The target is phosphoribosylformylglycinamidine synthase from Pseudonocardiaceae, an enzyme of purine biosynthesis. Its site is a largely nonpolar patch of helices, loops and strand, with some charged side chains.

The target's sequence is: MKPTVNVLYLPGTNCQEETVRAFAEVGAQPRMRFAADLLAGTERLDDADILCIPGGFSFGDHLGGGAVAAALLRSHLADQFEACRTRPLIGICNGFQIALRGGCFGKVGLKVNSAGTFRNEENQRHVVDADNDSPWLAGLGGQTLSFPCAHGEGRFDPGSETEGYRVALRYEKDSNPDGSFEDIAGITSADGLAFGLMDHPERAMDREVRLAFFENGVRAVR

We start from a 64-residue, three-helix minibinder: MSRAEYLMDLLEDNKERFRDMLRRSPDYSERDRRLEEYFERYVRLVRDLYTRDPDFRRDLEEYQ

Computed backbone of the complex, before any changes:
């Protein structure tokens, strides 16, 4: 009846509570999936309608946790992760980096911010692409949504990739915090099922903004 | 040191830093102790996999 959401917990994750709360508020049944339990085989990654990889490490990803997680998703957990990719999947901040390195968006990259510094903005503005028909973006096209930016390695670089992703969000003109190619702030997979962004909608001050993407993901699986 | 070995060492260092951060908190609690235990268990399982799974080692080595 209620859509289920697996929320992946990697050690050091700190935004999982806000993410769980957001999905619960929009009528889903979120539950934590601890990476150690996945490795031990006592829980599965792919036994829910939606996979969420939340963001946040107290010491940054980036310190190897994301690389290990991505390698697990491409090797030990590959079959389960591939199953998750046939359903809605969202990766936020560190979770976007993991989903990206796990292969959700073709061969695109997230690199060190152009200024070489950590960026922290409470009210970063994001323009939703009007032409992306991903269920994650339903009804939001052309809107500007404000939610926090906090990262040091969020500079989107598509390299030569042209088909593995579609633009979902752009930073508002002249507000690009990290030097991302063409102000791209978030992307979807080509089929629209995976959605990745560096900034934190689950921490938006405005409730409607905070819940918008999560509500759309839940609607997509009803 | 290979890239994969570096990443495994970094994961161990992150575990230690996380433990230190939690234990310095004036609000250190049983929840924090469980988070430490989860991190320790995770690192142990990842190191075991690193030892016995050449595909996992290769992915770590090739990671950008």
């Amino acid at each position: 009846m209620k859509p289920t959401v697996n929320v992946l917990y990697l050690p050091g994750t700190n935004c999982q509570e806000e993410t769980v709360r957001a999905f619960a508020e929009v009528g889903a049944q979120p539950r934590m999936r601890f990476a150690a339990d996945l490795l031990a085989g006592t829980e599965r990654l792919d036994d829910a309608d939606i996979l969420c990889i939340p963001g946040g490490f107290s010491f940054g990803d980036h310190l190897g946790g994301g690389a290990v997680a991505a390698a697990l998703l491409r090797s030990h957990l590959a079959d389960q992760f591939e199953a998750c990719r046939t359903r809605p999947l969202i990766g936020i901040c560190n979770g976007f980096q993991i989903a990206l390195r796990g292969g959700c968006f073709g061969k695109v990259g997230l690199k060190v911010n152009s200024a070489g510094t950590f960026r922290n903005e409470e009210n970063q503005r994001h323009v939703v692409d009007a032409d992306n028909d991903s269920p994650w973006l339903a009804g939001l096209g052309g809107q500007t949504l404000s939610f926090p930016c906090a990262h040091g390695e969020g500079r989107f670089d598509p390299g030569s990739e042209t088909e593995g992703y579609r633009v979902a969000l752009r930073y508002e003109k002249d507000s690009n915090p990290d030097g991302s190619f063409e102000d791209i702030a978030g992307i979807t997979s080509a089929d629209g099922l995976a959605f990745g962004l560096m900034d934190h909608p689950e921490r938006a001050m405005d409730r409607e903004v905070r819940l918008a993407f999560f509500e759309n993901g839940v609607r997509a699986v009803r | 040191m290979s890239r994969a070995e570096y990443l495994m060492d970094l994961l161990e260092d992150n575990k230690e830093r996380f433990r230190d951060m939690l234990r310095r908190s004036p609000d250190y609690s049983e929840r924090d102790r469980r988070l430490e235990e989860y991190f320790e268990r995770y690192v142990r399982l990842v190191r075991d996999l690193y030892t016995r799974d050449p595909d996992f080692r290769r992915d770590l080595e090739e990671y950008q």

Every structure and outcome here is a computed prediction, and none is a laboratory measurement. Each variant edits the binder and is compared with the template, the best design so far.

## Positions 39 and 42

Is the F39M, Y42L variant a predicted improvement or a regression in binding? A large regression. In binder helix 2, Y42 spans target L10, P11, A35, A36, L39 and L72. Leucine loses target L10, L39 and L72, though both new side chains reach target F59 and keep P11. The smaller residue may underfill this patch, but we cannot separate the edits.

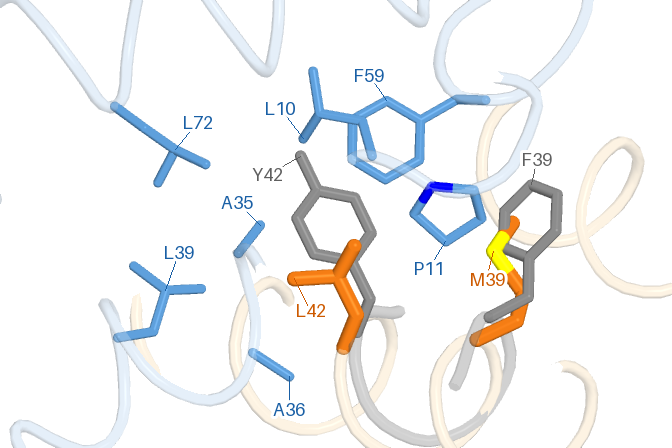
Y42L and F39M near target P11, L39, F59 and L72, with old side chains gray, new ones orange and target residues blue. These views use one predicted model apiece and draw its polar contacts as dashes; the text follows the consensus of the predictions, so the two can differ.

## Positions 21 and 55

Do M21R and D55I bring stronger predicted binding? No, it matches the template's. In helix 1, arginine keeps methionine's packing on target S58 and F59 and adds a hydrogen bond to the S58 backbone. In helix 3, isoleucine rests on target S75, which aspartate only grazes. Extra contacts need not mean a gain.

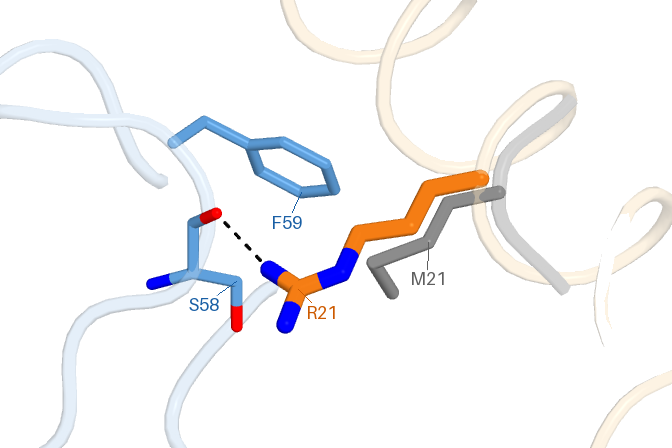
M21R beside target S58 and F59.

## Position 59

Is the D59L variant predicted to bind worse? No, better, and it becomes the template. This helix 3 position gives up a salt bridge to target R74, but leucine still lies against target A71 and R74 and adds S75. Arginine has a long hydrocarbon stem, and covering it may be worth more than pairing charges that water already solvates.

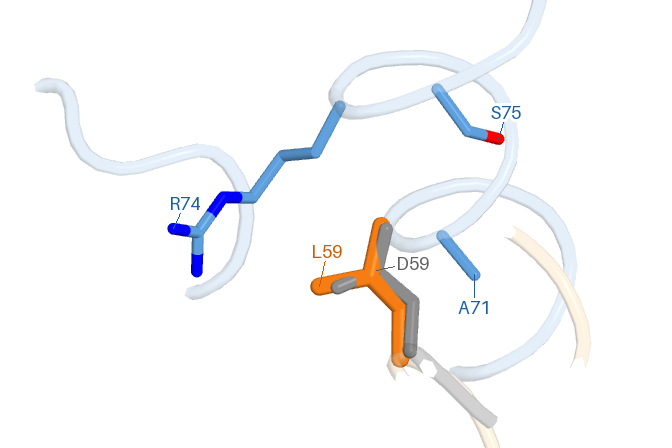
D59L beside target A71, R74 and S75.

## Positions 14 and 53

Should we expect N14A with D53A to keep, gain or lose binding? It is likely to lose a great deal. Binder N14, in helix 1, sits against target D61, whereas alanine only brushes target F59. In a binder loop, position 53 loses its faint touch on target S75. Alanine may be too short at either place.

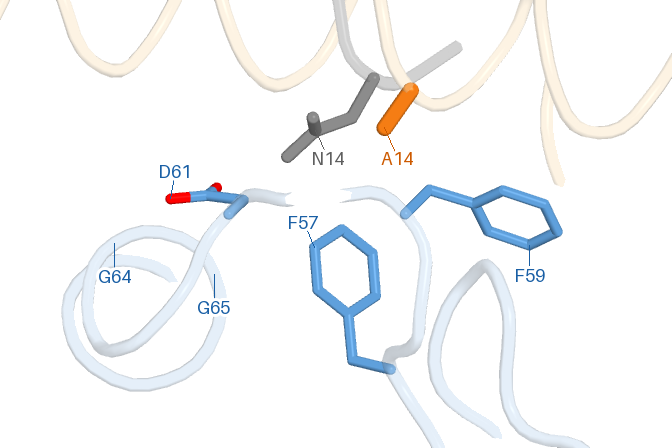
N14A near target F59, D61 and G64.

## Position 64

Does Q64M improve or set back predicted binding? It sets it back. The binder's terminal glutamine grazes target R101, while methionine finds no steady partner. Elsewhere, binder N14 shifts from target D61 to F59, and binder Y63 gains target A71. These small changes do not clearly explain the loss.

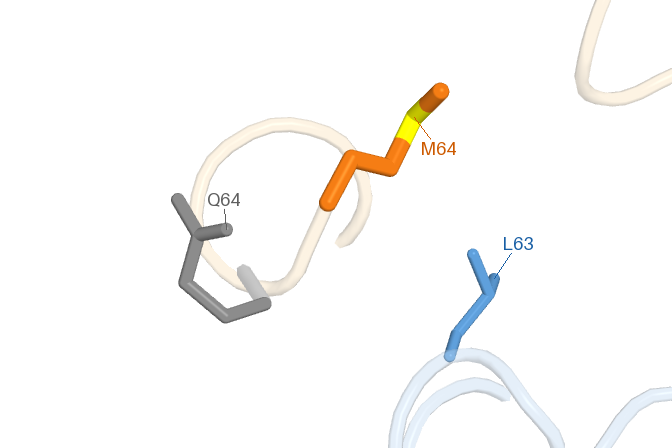
Q64M near target L63, with the old binder laid onto the new pose.

## Positions 39 and 60

Do F39Y and L60V strengthen binding in the model? No, it weakens. Tyrosine keeps phenylalanine's contact with target P11. In helix 3, however, L60 packs against target V68 and A71, and valine scarcely reaches A71. Binder L7 also loses target A67. Shortening position 60 is a plausible cause, though this pair cannot establish it.

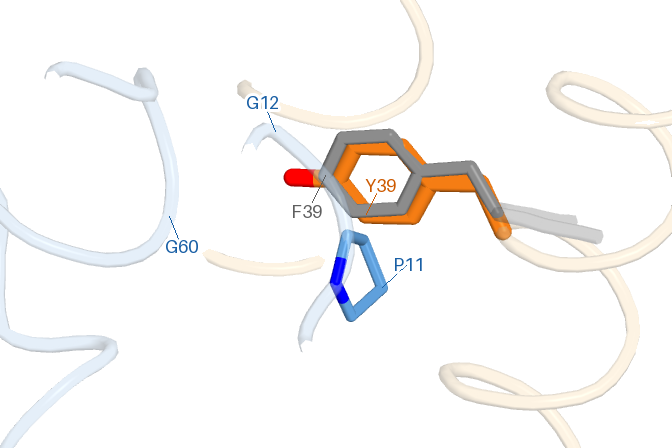
F39Y near target P11, G12 and G60.

## Position 46

Is V46F worse in predicted binding? Yes, far worse. Binder V46, in helix 2, rests on target V68, and with phenylalanine the binder has no reliable placement on the target. The ring is probably too bulky for the space between the proteins.

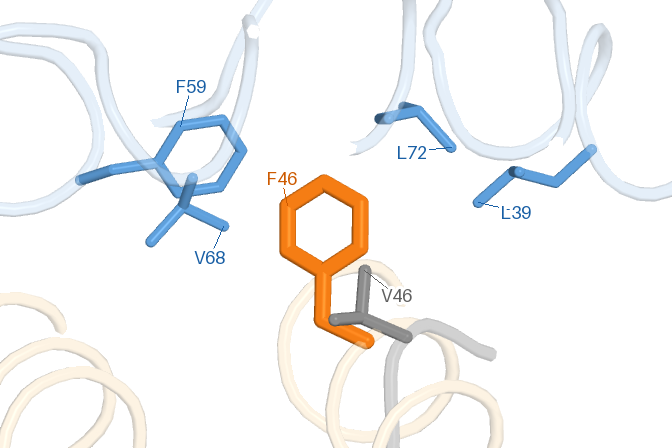
V46F near target L39, F59, V68 and L72.

## Positions 39 and 42 again

Will F39Y with Y42R be expected to keep, gain or lose binding? A heavy loss is likely. The template's rings at 39 and 42 meet target P11, with binder Y42 also covering target A35, A36, L39 and L72. The variant has no dependable pose. Burying arginine's charge there could be costly, although the edits share responsibility.

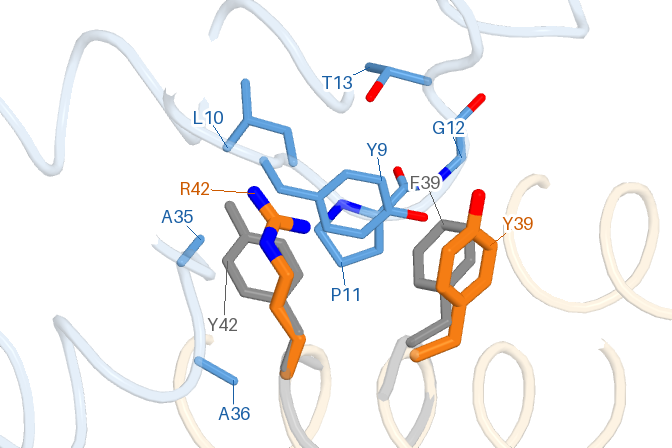
Y42R and F39Y near target P11, A35 and A36, with the variant laid onto the earlier design's pose.

## Position 49

Is L49R a step forward or back for predicted binding? Neither; it performs on par. This helix 2 residue still leans on target H76 and now hydrogen-bonds to it, while binder L11 loses target V68. The position may be open enough for a charged tip to stay solvated.

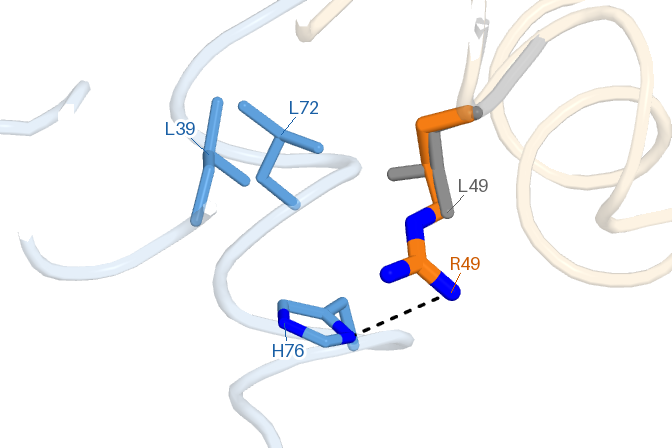
L49R near target L39, L72 and H76.

## Positions 6 and 63

Do Y6V and Y63D bring stronger computed binding? No, it stays about level. Position 6, in helix 1, has no steady target contact either way. In the binder's tail, aspartate trades tyrosine's packing on target R101 for a salt bridge and touches target A67. Binder R3 also approaches that arginine, and repulsion may offset any benefit.

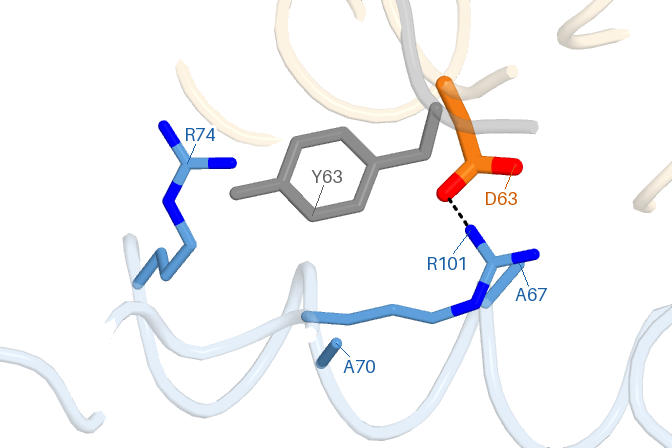
Y63D near target A67, R74 and R101.

## Position 56

Is the F56N variant predicted to be a poorer binder? Yes, much poorer. Binder F56, in helix 3, covers target A71 and L72, and with asparagine no convincing pose emerges. A small polar amide presumably cannot replace that nonpolar cover.

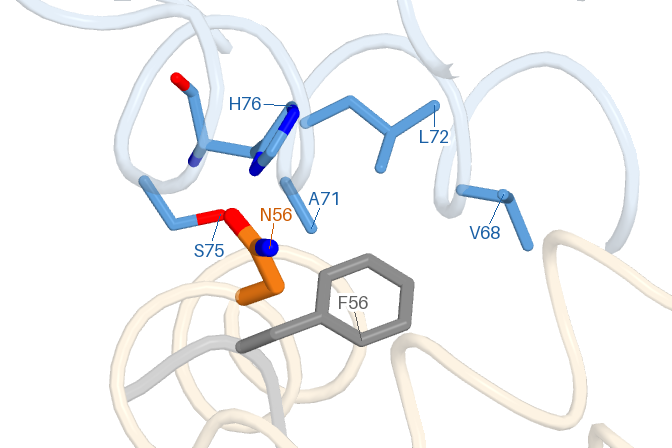
F56N near target V68, A71 and L72, with the variant laid onto the earlier design's pose.

## Position 56 again

What should we expect of F56L: binding kept, gained or lost? It is likely kept. Leucine holds target A71 and L72, while binder Y38 gains target Y9 and P11, and binder F18 loses target G12. Together with the asparagine result, this suggests that position 56 needs nonpolar bulk but can do without a ring.

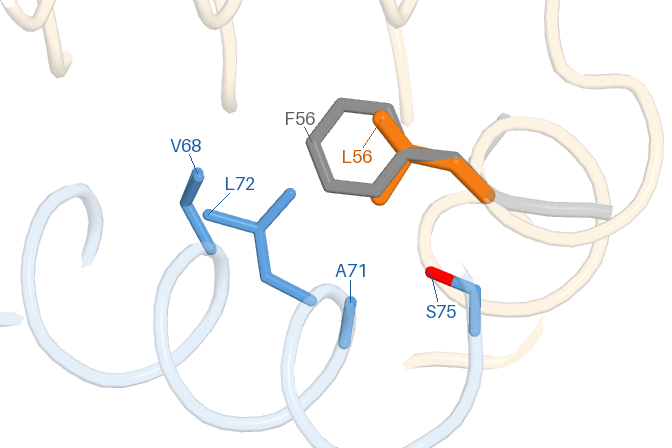
F56L beside target V68, A71 and L72.

## Positions 7 and 11

Is L7S with L11I a predicted improvement or a regression? A large regression. In helix 1, L7 lies on target L63 and A67, and L11 on target V68. Serine only skims target L63 and V68, and isoleucine barely reaches target G60. Helix 1 seems to lose its nonpolar footing, through either edit or both.

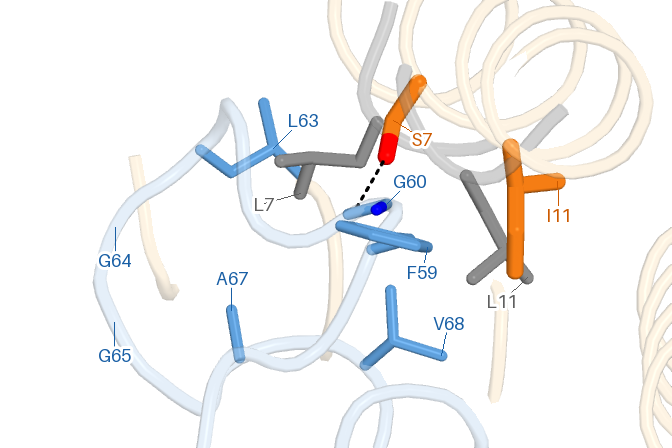
L7S and L11I near target G60, L63, A67 and V68.

## Position 42

Does Y42W give stronger modelled binding? No, it weakens. Tryptophan keeps most of tyrosine's partners and reaches target L10 and V68, but loses target L39. Binder L11 also leaves target V68. The larger ring may displace its neighbours, so fit appears to matter more than size.

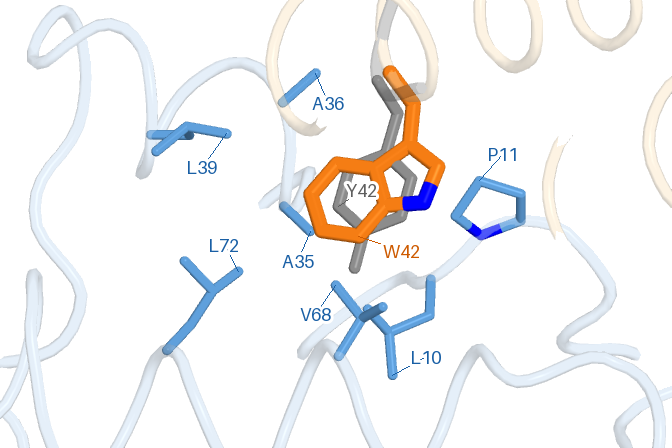
Y42W among target L10, P11, L39, V68 and L72.

## Positions 49 and 53

Is predicted binding worse with L49I and D53N? No, it is better, and this variant becomes the template. Where leucine meets only target H76, isoleucine also meets target L39 and L72. Asparagine removes a charge and lightly touches target S75 and H76. Binder F18 gains target F57, while binder L11 and V46 lose target V68. Broader nonpolar packing at 49 is a reasonable explanation, but neither edit is tested alone.

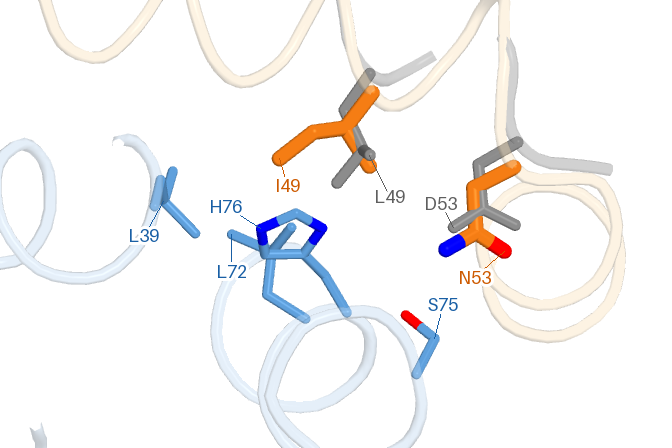
L49I and D53N near target L39, L72, S75 and H76.

## Position 60

Would we expect L60V alone to keep, gain or lose binding? It is likely to lose. Valine again gives up target V68 and hardly touches A71, and binder L7 again loses target A67. Leucine's extra reach evidently matters, which could also account for the earlier loss alongside F39Y.

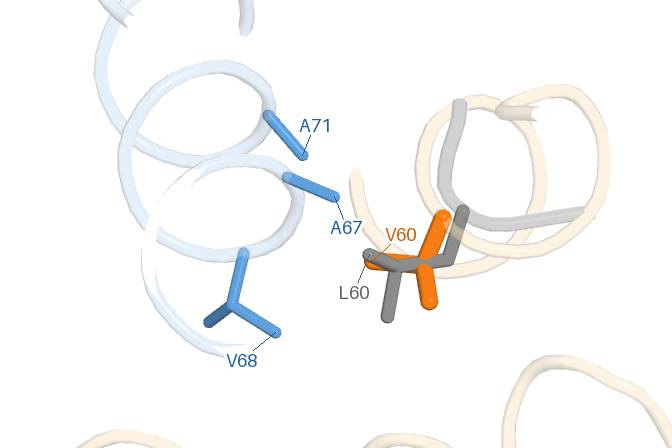
L60V near target A67, V68 and A71.

## Position 38

Does Y38R advance or hurt predicted binding? Neither; it is on par. In helix 2, arginine lies against target F34 just as tyrosine does, though binder F18 loses target F57. Arginine's long stem and flat tip can probably stand in for the ring.

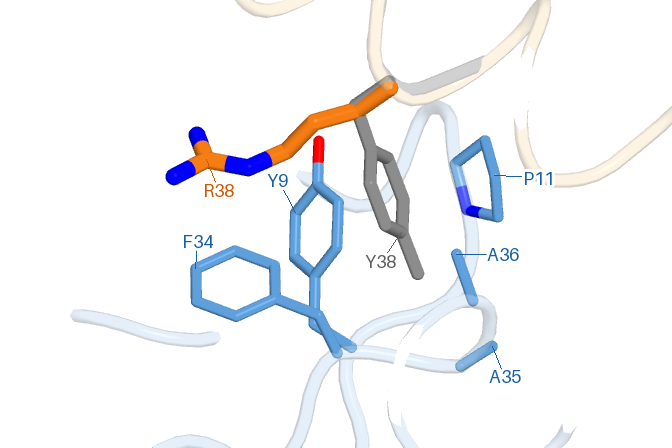
Y38R near target Y9, P11 and F34.

## Positions 13 and 38

Do D13E and Y38R together bring stronger predicted binding? No, they match the template. Position 13, in helix 1, makes no steady target contact with either acid, and binder R38 again rests on target F34. Lengthening the acid appears to change little.

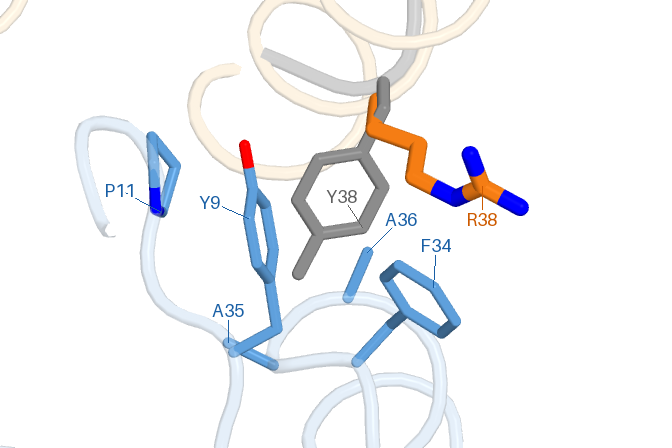
Y38R beside target F34, A35 and A36.

## What this target wants

The best design carries L49I, D53N and D59L. Its modelled interface is confident, and it is predicted to bind far better than the start.

Its sequence is: MSRAEYLMDLLEDNKERFRDMLRRSPDYSERDRRLEEYFERYVRLVRDIYTRNPDFRRLLEEYQ

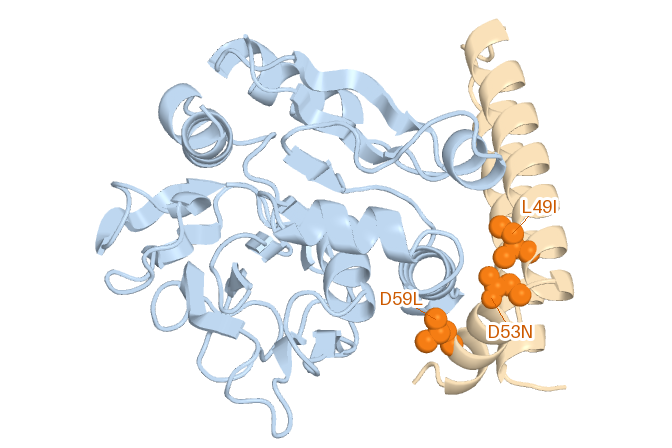
The final complex, with the target pale blue, the binder pale orange and side chains that differ from the start as orange spheres.

The predictions favor a closely fitted nonpolar face. On binder helix 2, that means tyrosine at 42 across target P11, A35, A36, L39 and L72, and a small residue such as valine at 46. Isoleucine at 49, paired with N53, extends the face over target L39, L72 and H76. On helix 3, they favor phenylalanine or leucine at 56, leucine at 60 to reach target V68 and A71, and leucine over aspartate at 59, beside target R74.

Binder L7, L11, N14 and F39 seem best retained, though they are changed only in pairs, and Q64 is preferred to methionine. Binder positions 21, 38, 49 and 63 accept the charged residues tried, with no predicted gain from the new hydrogen bonds or salt bridge. The predictions argue against larger rings at 42 or 46, a shorter side chain at 60, and a small polar one at 56.